Substitutions in a minibinder directed at a demethylmenaquinone methyltransferase

A surface that mixes nonpolar side chains, exposed backbone and charges of both signs asks several things of a binder at once. Nonpolar groups must be covered closely enough to exclude water, while polar groups that lose their water need new partners. The site considered here, on a demethylmenaquinone methyltransferase from Pseudomonadota, poses this problem across a strand, a proline-containing loop and nearby helical arginines. The binder is a 71-residue minibinder. All structures are computed, as is every verdict on whether a change strengthens, weakens or maintains binding; nothing is measured.

Target sequence: MTMHEQPYRQNPLLRLSYSLIAPLYDAVIERPMRRARQRSLGALPIDECKRVLISGVGTGLDLPWLPAKHHYTALDFNPAMLARARPRSEKMVVQFVLGDSMALPFPDEHFDHVILHLIVAVVPEPQRCLGEAARVLKPGGTIILFDKFLQPQQRAPLRRLFNAITRRIATRMDVVFEEVLRSAPGLEVVSDTPMLGNGWFRAILLRKTAE

Starting binder sequence: SVEVLVDKKKKIVYVITPNGKVYKKPLQDGKVTINISEDDYTDVKSVTVEMDGDKVTVTIEKYDGSIIILN

Backbone model:
């Protein structure tokens, strides 16, 4: 979720909304989101050393909750995000990479697991993001996905309104997971758990088939 | 040090510097040399990858003149 830098000073409704939300944001948004992300990360094995890609690591809020045994590659296209993430990895093996989640700079079938937390609905082309995660994943490997997705039956006028607003702030509110999945036929759904917003956010575990 | 990845099927070499910069170049006639900018990593000057059949040889040249060969 992205908040506009100082939009509340230019719009009285936004200013009021920011003032009312700010003292509650930690309890209503940040903590439940953190708990949901932690539950999603529970799909990683804890007894083995694996090669794991974090596509879209951001400032690294997930890093302290990851099993330390694995060798992580943490990718983001923003150097400032990577700089903020590095201090959170001091007890782990992490290689940070400046790169694009829609064009991953790694060989095919390189990683045992790929984490896609809050990235698929952010990028301009969600299908490219998921397709690249599938490409770099070994057969039998898993994608650990957590994001918000529009349900297929939701009304088109609300989708158009949200889409027009969110495209300007670099997040997409019109992403339907089932449509994105169709563009990656080598992936199967292992689990799909509704989370925040009565299933608006979902924790989805995918597996790459052997073929 | 650098991390060197080779995609043998597609014949593409990836070199990852410790600060996270990735160099990607295809092998041409089974060989490629990747020059590393001092701005990206002050230790390694170049990485040469040679592939002969399934055998891969990696030669790392450092700015101090030393050479490391991995087979």
């Amino acid at each position: 979720m992205t908040m506009h830098e100082q939009p509340y000073r230019q719009n009285p409704l936004l200013r009021l909304s920011y003032s009312l939300i700010a003292p509650l944001y930690d309890a209503v948004i940040e903590r439940p989101m953190r708990r949901a992300r932690q539950r999603s990360l529970g799909a990683l094995p804890i007894d083995e050393c694996k090669r794991v890609l974090i596509s879209g690591v951001g400032t690294g809020l997930d890093l302290p909750w990851l099993p330390a045994k694995h060798h992580y590659t943490a990718l983001d296209f923003n150097p400032a995000m990577l700089a903020r993430a590095r201090p959170r990895s001091e007890k782990m093996v992490v290689q940070f990479v400046l790169g694009d989640s829609m064009a991953l700079p790694f060989p095919d079938e390189h990683f045992d697991h790929v984490i896609l937390h809050l990235i698929v609905a952010v990028v301009p082309e969600p299908q490219r993001c998921l397709g690249e995660a599938a490409r770099v994943l070994k057969p039998g490997g898993t994608i650990i996905l957590f994001d918000k997705f529009l349900q297929p039956q939701q009304r088109a006028p609300l989708r158009r309104l949200f889409n027009a607003i969110t495209r300007r702030i670099a997040t997409r509110m019109d992403v339907v997971f089932e449509e994105v999945l169709r563009s990656a036929p080598g992936l199967e759904v292992v689990s799909d758990t509704p989370m925040l917003g009565n299933g608006w956010f979902r924790a989805i575990l995918l597996r790459k088939t052997a073929e | 040090s650098v991390e060197v990845l080779v995609d043998k099927k597609k014949k593409i070499v990836y070199v990852i510097t410790p600060n996270g910069k990735v160099y990607k170049k295809p092998l041409q006639d089974g060989k490629v040399t990747i020059n590393i900018s001092e701005d990206d990593y002050t230790d390694v000057k170049s990485v040469t990858v040679e592939m002969d059949g399934d055998k891969v040889t990696v030669t790392i040249e450092k700015y101090d003149g030393s050479i490391i060969i991995l087979n």

In the starting model, binder residues Leu5, Asp7, Tyr14 and Val22 lie against the target loop that runs from Pro105 to His110, and binder Lys10 forms a salt bridge with target Asp108. Binder Ile16 rests on target Gln95 and Phe106. Hydrogen bonds involving backbone atoms link binder Thr17, Asn19 and Gly20 to target Gln95, Arg86 and Leu98, respectively. Each mutant is made from, and compared with, the current lead, which is initially the starting design.

Mutant 1 carries Tyr14→Met, which is predicted to impair binding severely. In the current lead, this tyrosine projects from the binder's second strand onto target Pro105, Phe106 and Pro107. The mutant cannot be placed reliably on the target, so its contacts are unknown. Proline rings associate well with aromatic faces, and a flexible methionine probably makes a poor substitute for that flat surface. Tyrosine is retained.

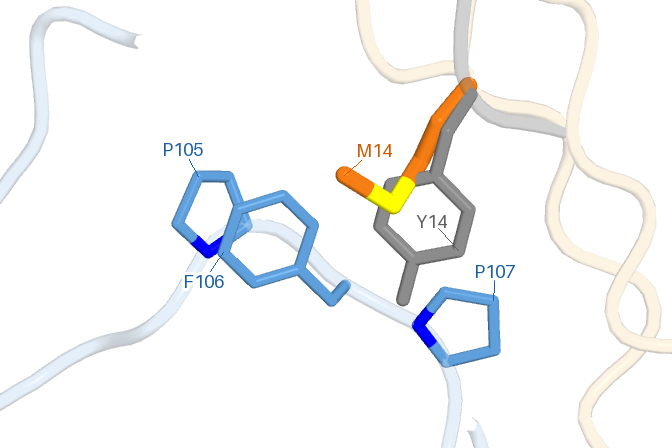
Binder Tyr14→Met, overlaid on the earlier design's pose beside target Pro105, Phe106 and Pro107, with the old side chain in gray, the new one in orange and target residues in blue. Only one of the repeated predictions is pictured each time, with dashes for its possible hydrogen bonds; the discussion ignores those that don't recur across predictions.

In mutant 2, Leu5→Ala causes a large loss of predicted binding. The leucine, on the binder's first strand, contacts target Pro107 and His110, whereas the alanine variant has no dependable bound arrangement. A lone methyl group presumably falls short of these rings and leaves them uncovered. The substitution is discarded.

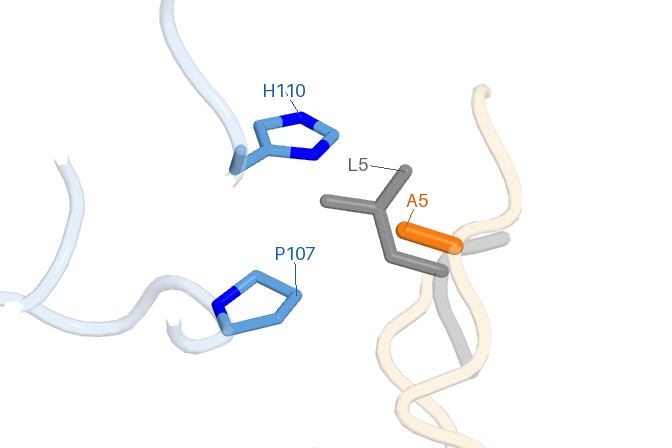
Binder Leu5→Ala, shown with target Pro107 and His110.

Mutant 3 combines Lys10→Leu with Tyr14→Trp, and predicted binding deteriorates sharply. Binder Lys10 sits in a loop and pairs with target Asp108, although it also lies near the like charge of target Arg135. Leucine cannot form that salt bridge, and tryptophan may be too broad for the space over target Pro105, Phe106 and Pro107. With no trustworthy complex and two simultaneous changes, the loss cannot be assigned to either. Neither is kept.

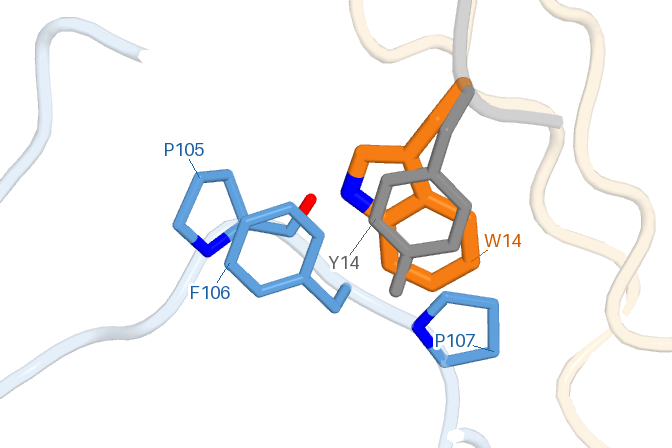
Binder Tyr14→Trp, superimposed on the earlier design's pose, with target Pro105, Phe106 and Pro107.

Mutant 4 pairs Lys10→Pro with Val22→Gly and is predicted to impair binding greatly. Proline removes the charge that engages target Asp108 and constrains the binder's loop. Glycine removes the side chain by which the binder's third strand meets target Pro105, and it generally makes strands less stable. Either change could explain why the model finds no convincing placement, and the current lead stands.

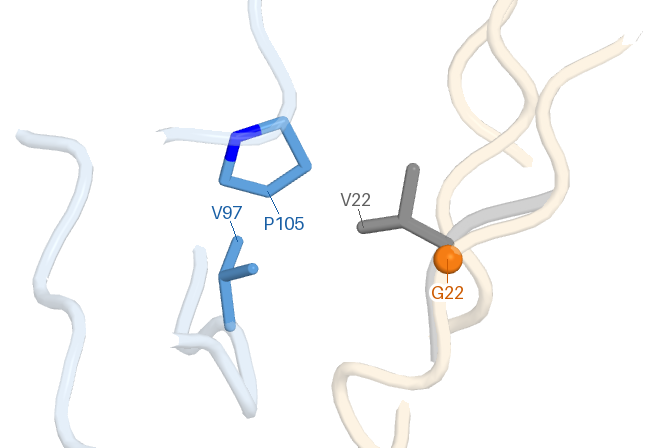
Binder Val22→Gly, laid over the earlier design's pose, with target Val97 and Pro105.

With Thr59→Ile, mutant 5 leaves predicted binding essentially unchanged. This position is on the binder's sixth strand, and neither residue makes a persistent contact with the target. Both are β-branched and suit a strand, which may explain why the exchange is tolerated. It offers no clear advantage and is not carried forward.

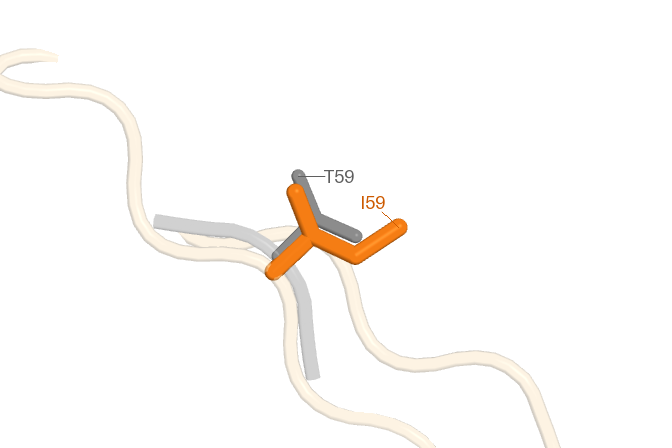
Binder Thr59→Ile, with no target residue near enough to be drawn.

Gly20→Tyr, in mutant 6, is predicted to impair binding. The glycine lies on the binder's third strand and forms a backbone-to-backbone hydrogen bond with target Leu98; the mutant's position on the target is uncertain. Such a bond requires the two main chains to approach closely. A large ring may obstruct that approach or disfavor a backbone conformation that glycine adopts easily. Glycine stays.

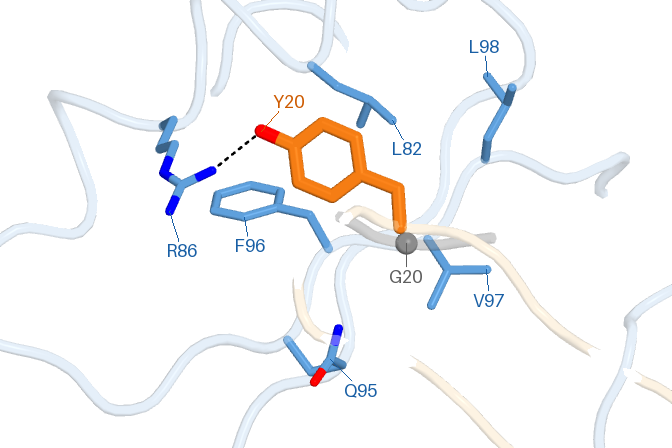
Binder Gly20→Tyr, shown with target Leu82, Arg86, Gln95, Phe96, Val97 and Leu98.

Mutant 7 introduces Tyr14→Ile, and predicted binding falls steeply. The tyrosine's contacts with target Pro105, Phe106 and Pro107 give way to a complex that cannot be modelled with confidence. Isoleucine is hydrophobic and favors strands, but it is shorter and has no flat face. Together with the methionine result, this suggests that nonpolar character alone is insufficient here. The current lead is unchanged.

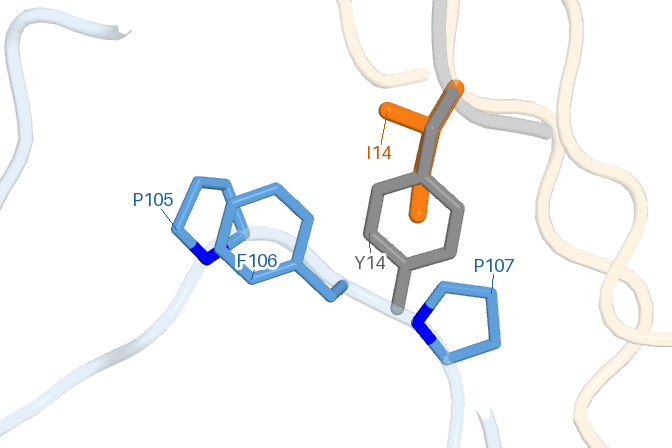
Binder Tyr14→Ile, shown with target Pro105, Phe106 and Pro107.

Mutant 8 carries Tyr14→Phe, which is predicted to improve binding. Phenylalanine meets the same target residues as tyrosine, namely Pro105, Phe106 and Pro107, so the gain does not come from a new partner. A plausible reading is that the six-membered ring supplies the fit that methionine and isoleucine lack, while the hydroxyl costs more to remove from water than it returns. The tryptophan result is compatible with this, though confounded by its accompanying substitution. This mutant becomes the current lead.

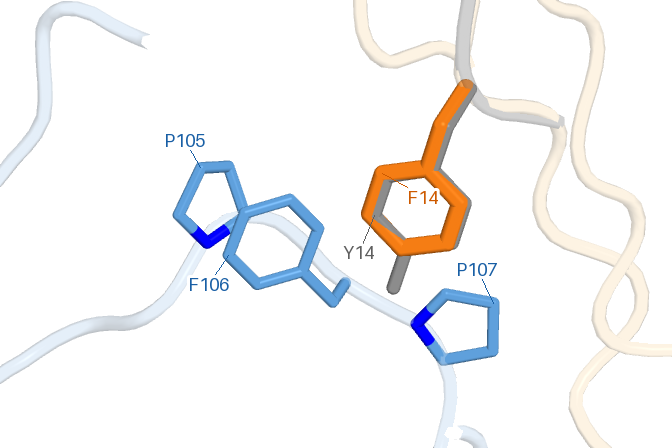
Binder Tyr14→Phe, shown with target Pro105, Phe106 and Pro107.

In mutant 9, Val22→Ile is predicted to impair binding substantially. Binder Val22 sits against target Pro105, and lengthening it by a single carbon leaves no well-defined binding mode. The space is probably closely matched to valine. The earlier glycine variant is consistent with a narrow size preference, although it also altered binder Lys10. Valine is kept.

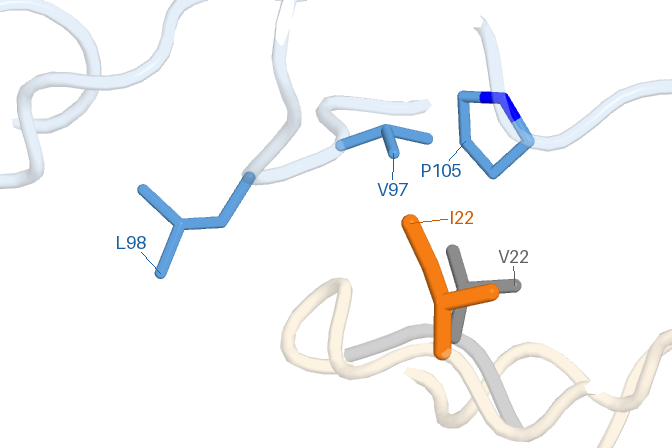
Binder Val22→Ile, shown with target Val97, Leu98 and Pro105.

Mutant 10, Gly20→Phe, shows a large decline in predicted binding. As with tyrosine at this position, no reliable complex emerges in which to find the backbone hydrogen bond to target Leu98. Both rings are unfavorable, which points to bulk or the loss of glycine's flexibility as the cause. The contacts do not explain why phenylalanine fares worse than tyrosine. The substitution is dropped.

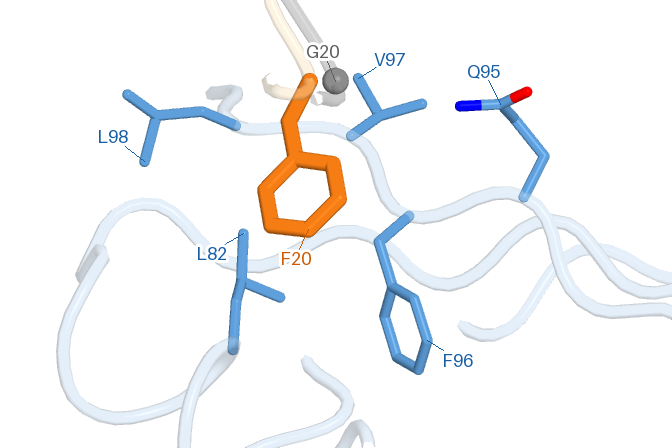
Binder Gly20→Phe, shown with target Leu82, Gln95, Phe96, Val97 and Leu98.

For mutant 11, Asp7→Tyr, the prediction is a severe impairment of binding. In the current lead, this first-strand aspartate touches target Pro107 and hydrogen-bonds to the backbone of target Asp108, despite lying near that residue's negative charge. Tyrosine would remove the repulsion, yet the mutant has no credible docked position. The short side chain and its hydrogen bond appear to matter more than the unfavorable charge, or the ring may simply not fit. Aspartate remains.

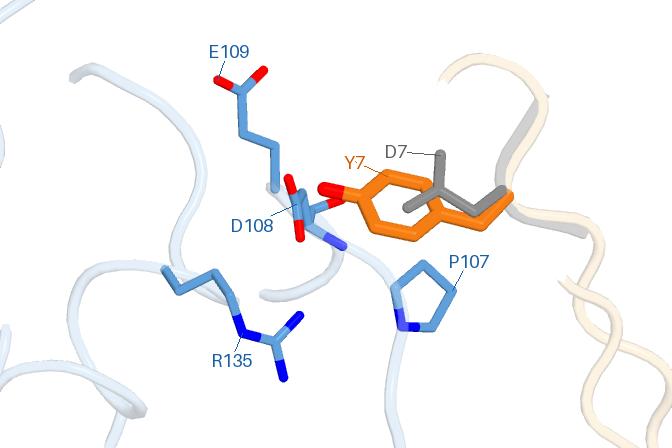
Binder Asp7→Tyr, overlaid on the earlier design's pose, with target Pro107, Asp108, Glu109 and Arg135.

Mutant 12 contains Leu5→Lys, which weakens predicted binding greatly. Leucine covers target Pro107 and His110, while the lysine variant cannot be positioned with any certainty. Lysine has the reach that alanine lacks, but it is unbranched and brings a charge that is costly to bury. The two results suggest that this position needs both volume and nonpolar character, and leucine is retained.

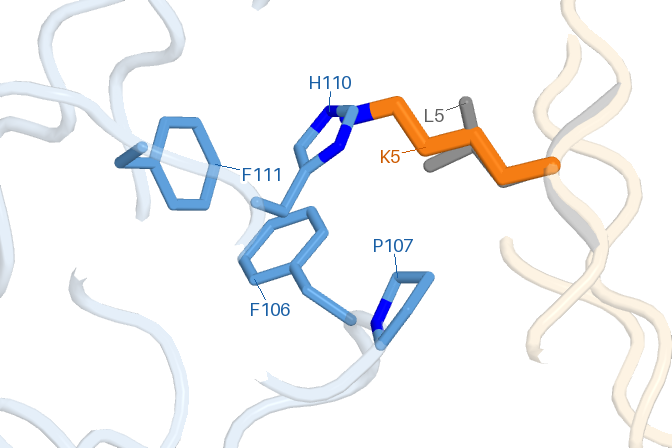
Binder Leu5→Lys, superimposed on the earlier design's pose, with target Phe106, Pro107, His110 and Phe111.

Mutant 13 carries Glu3→Asn and is predicted to improve binding. The glutamate, on the binder's first strand, only grazes target Arg51 and Gln95, and asparagine keeps just the marginal contact with Gln95. Elsewhere, binder Ile16 gains a contact with target Val97 and loses the one with target Phe106. The shorter, neutral side chain may let the binder settle a little differently, but the local contacts offer no clear explanation. The mutant is adopted as the current lead.

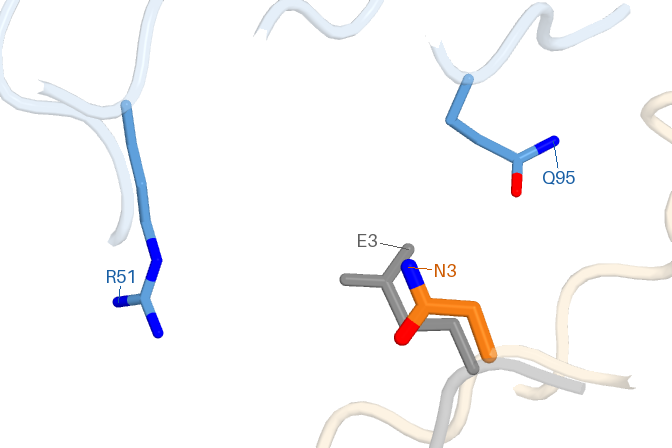
Binder Glu3→Asn, shown with target Arg51 and Gln95.

Thr17→Leu and Pro18→Asp together make up mutant 14, which is predicted to impair binding. In the current lead, binder Thr17 on the second strand lightly brushes target Gln95, and Pro18 in the following loop skims target Arg86 and Gln95. In the mutant, leucine makes a faint contact with target Phe96, and aspartate gains a backbone hydrogen bond with target Arg86. Binder Ile16 also shifts from target Val97 back to Phe106. The new bond evidently does not compensate, perhaps because the turn loses proline's rigidity, but the two substitutions cannot be separated. Both are set aside.

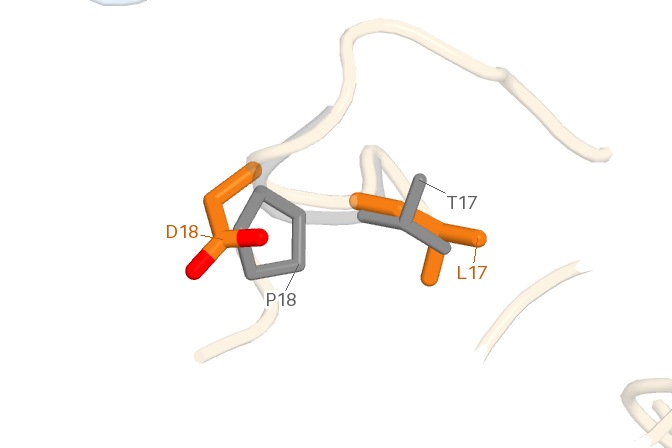
Binder Thr17→Leu and Pro18→Asp, with no target residue close enough to be drawn.

Mutant 15 combines Lys21→Ile with Tyr63→Arg, and predicted binding improves. Binder Lys21, on the third strand, has no consistent target contact, whereas isoleucine just reaches target Leu98. Position 63, in a binder loop, makes no lasting contact as either tyrosine or arginine. Isoleucine might steady the strand next to binder Gly20, but the contacts explain little and neither substitution can be credited alone. Both are carried forward.

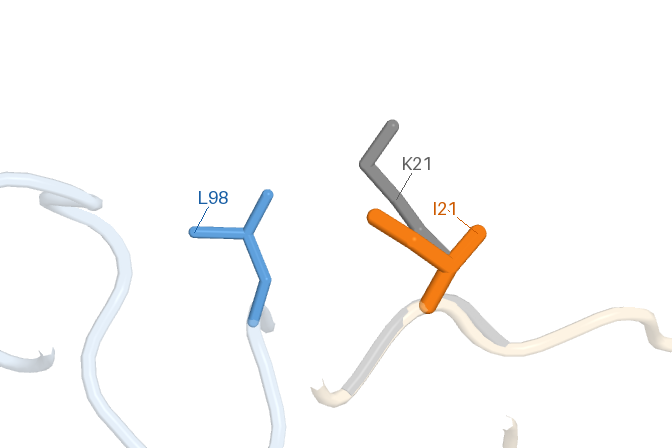
Binder Lys21→Ile, shown with target Leu98.

Mutant 15 is the best design overall. It differs from the start by Glu3→Asn, Tyr14→Phe, Lys21→Ile and Tyr63→Arg, its predicted binding is greatly improved, and its interface is modelled with confidence.

Final binder sequence: SVNVLVDKKKKIVFVITPNGIVYKKPLQDGKVTINISEDDYTDVKSVTVEMDGDKVTVTIEKRDGSIIILN

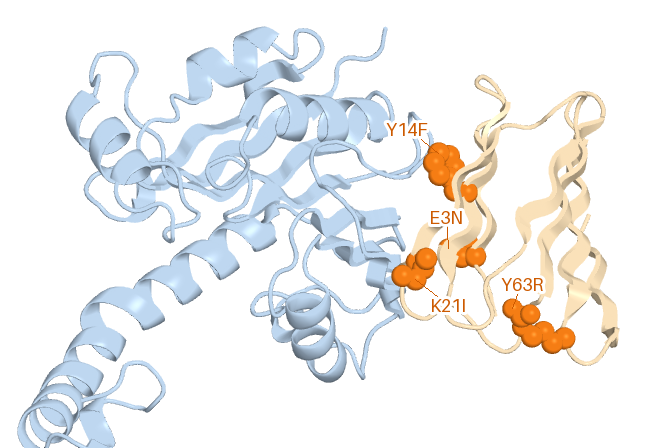
The whole final complex, with the target in pale blue, the binder in pale orange and the side chains that differ from the start as orange spheres.

Against this target, the predictions favor a closely fitted nonpolar cover for the loop: binder Phe14 over target Pro105, Phe106 and Pro107, binder Leu5 against target Pro107 and His110, and binder Val22 against target Pro105. At the loop's polar edge, they favor keeping binder Asp7 for its hydrogen bond to the backbone of target Asp108. Binder Lys10 forms a salt bridge with the same residue, although it is never varied alone. Along the target strand, the final model has binder Ile16 on target Gln95 and Val97 and binder Gly20 bonded backbone to backbone with target Leu98, while backbone hydrogen bonds join binder Thr17 and Asn19 to target Gln95 and Arg86.

The predictions disfavor aliphatic replacements for the ring at binder position 14, a very small or charged residue at 5, extra bulk at 7 or 22, aromatic rings at 20, and the combined change at 17 and 18. They favor asparagine at 3 and the pairing of Ile21 with Arg63, for reasons that remain unclear. Overall, they favor preserving the shapes of the central side chains and making gains through small refinements there or changes at the margins.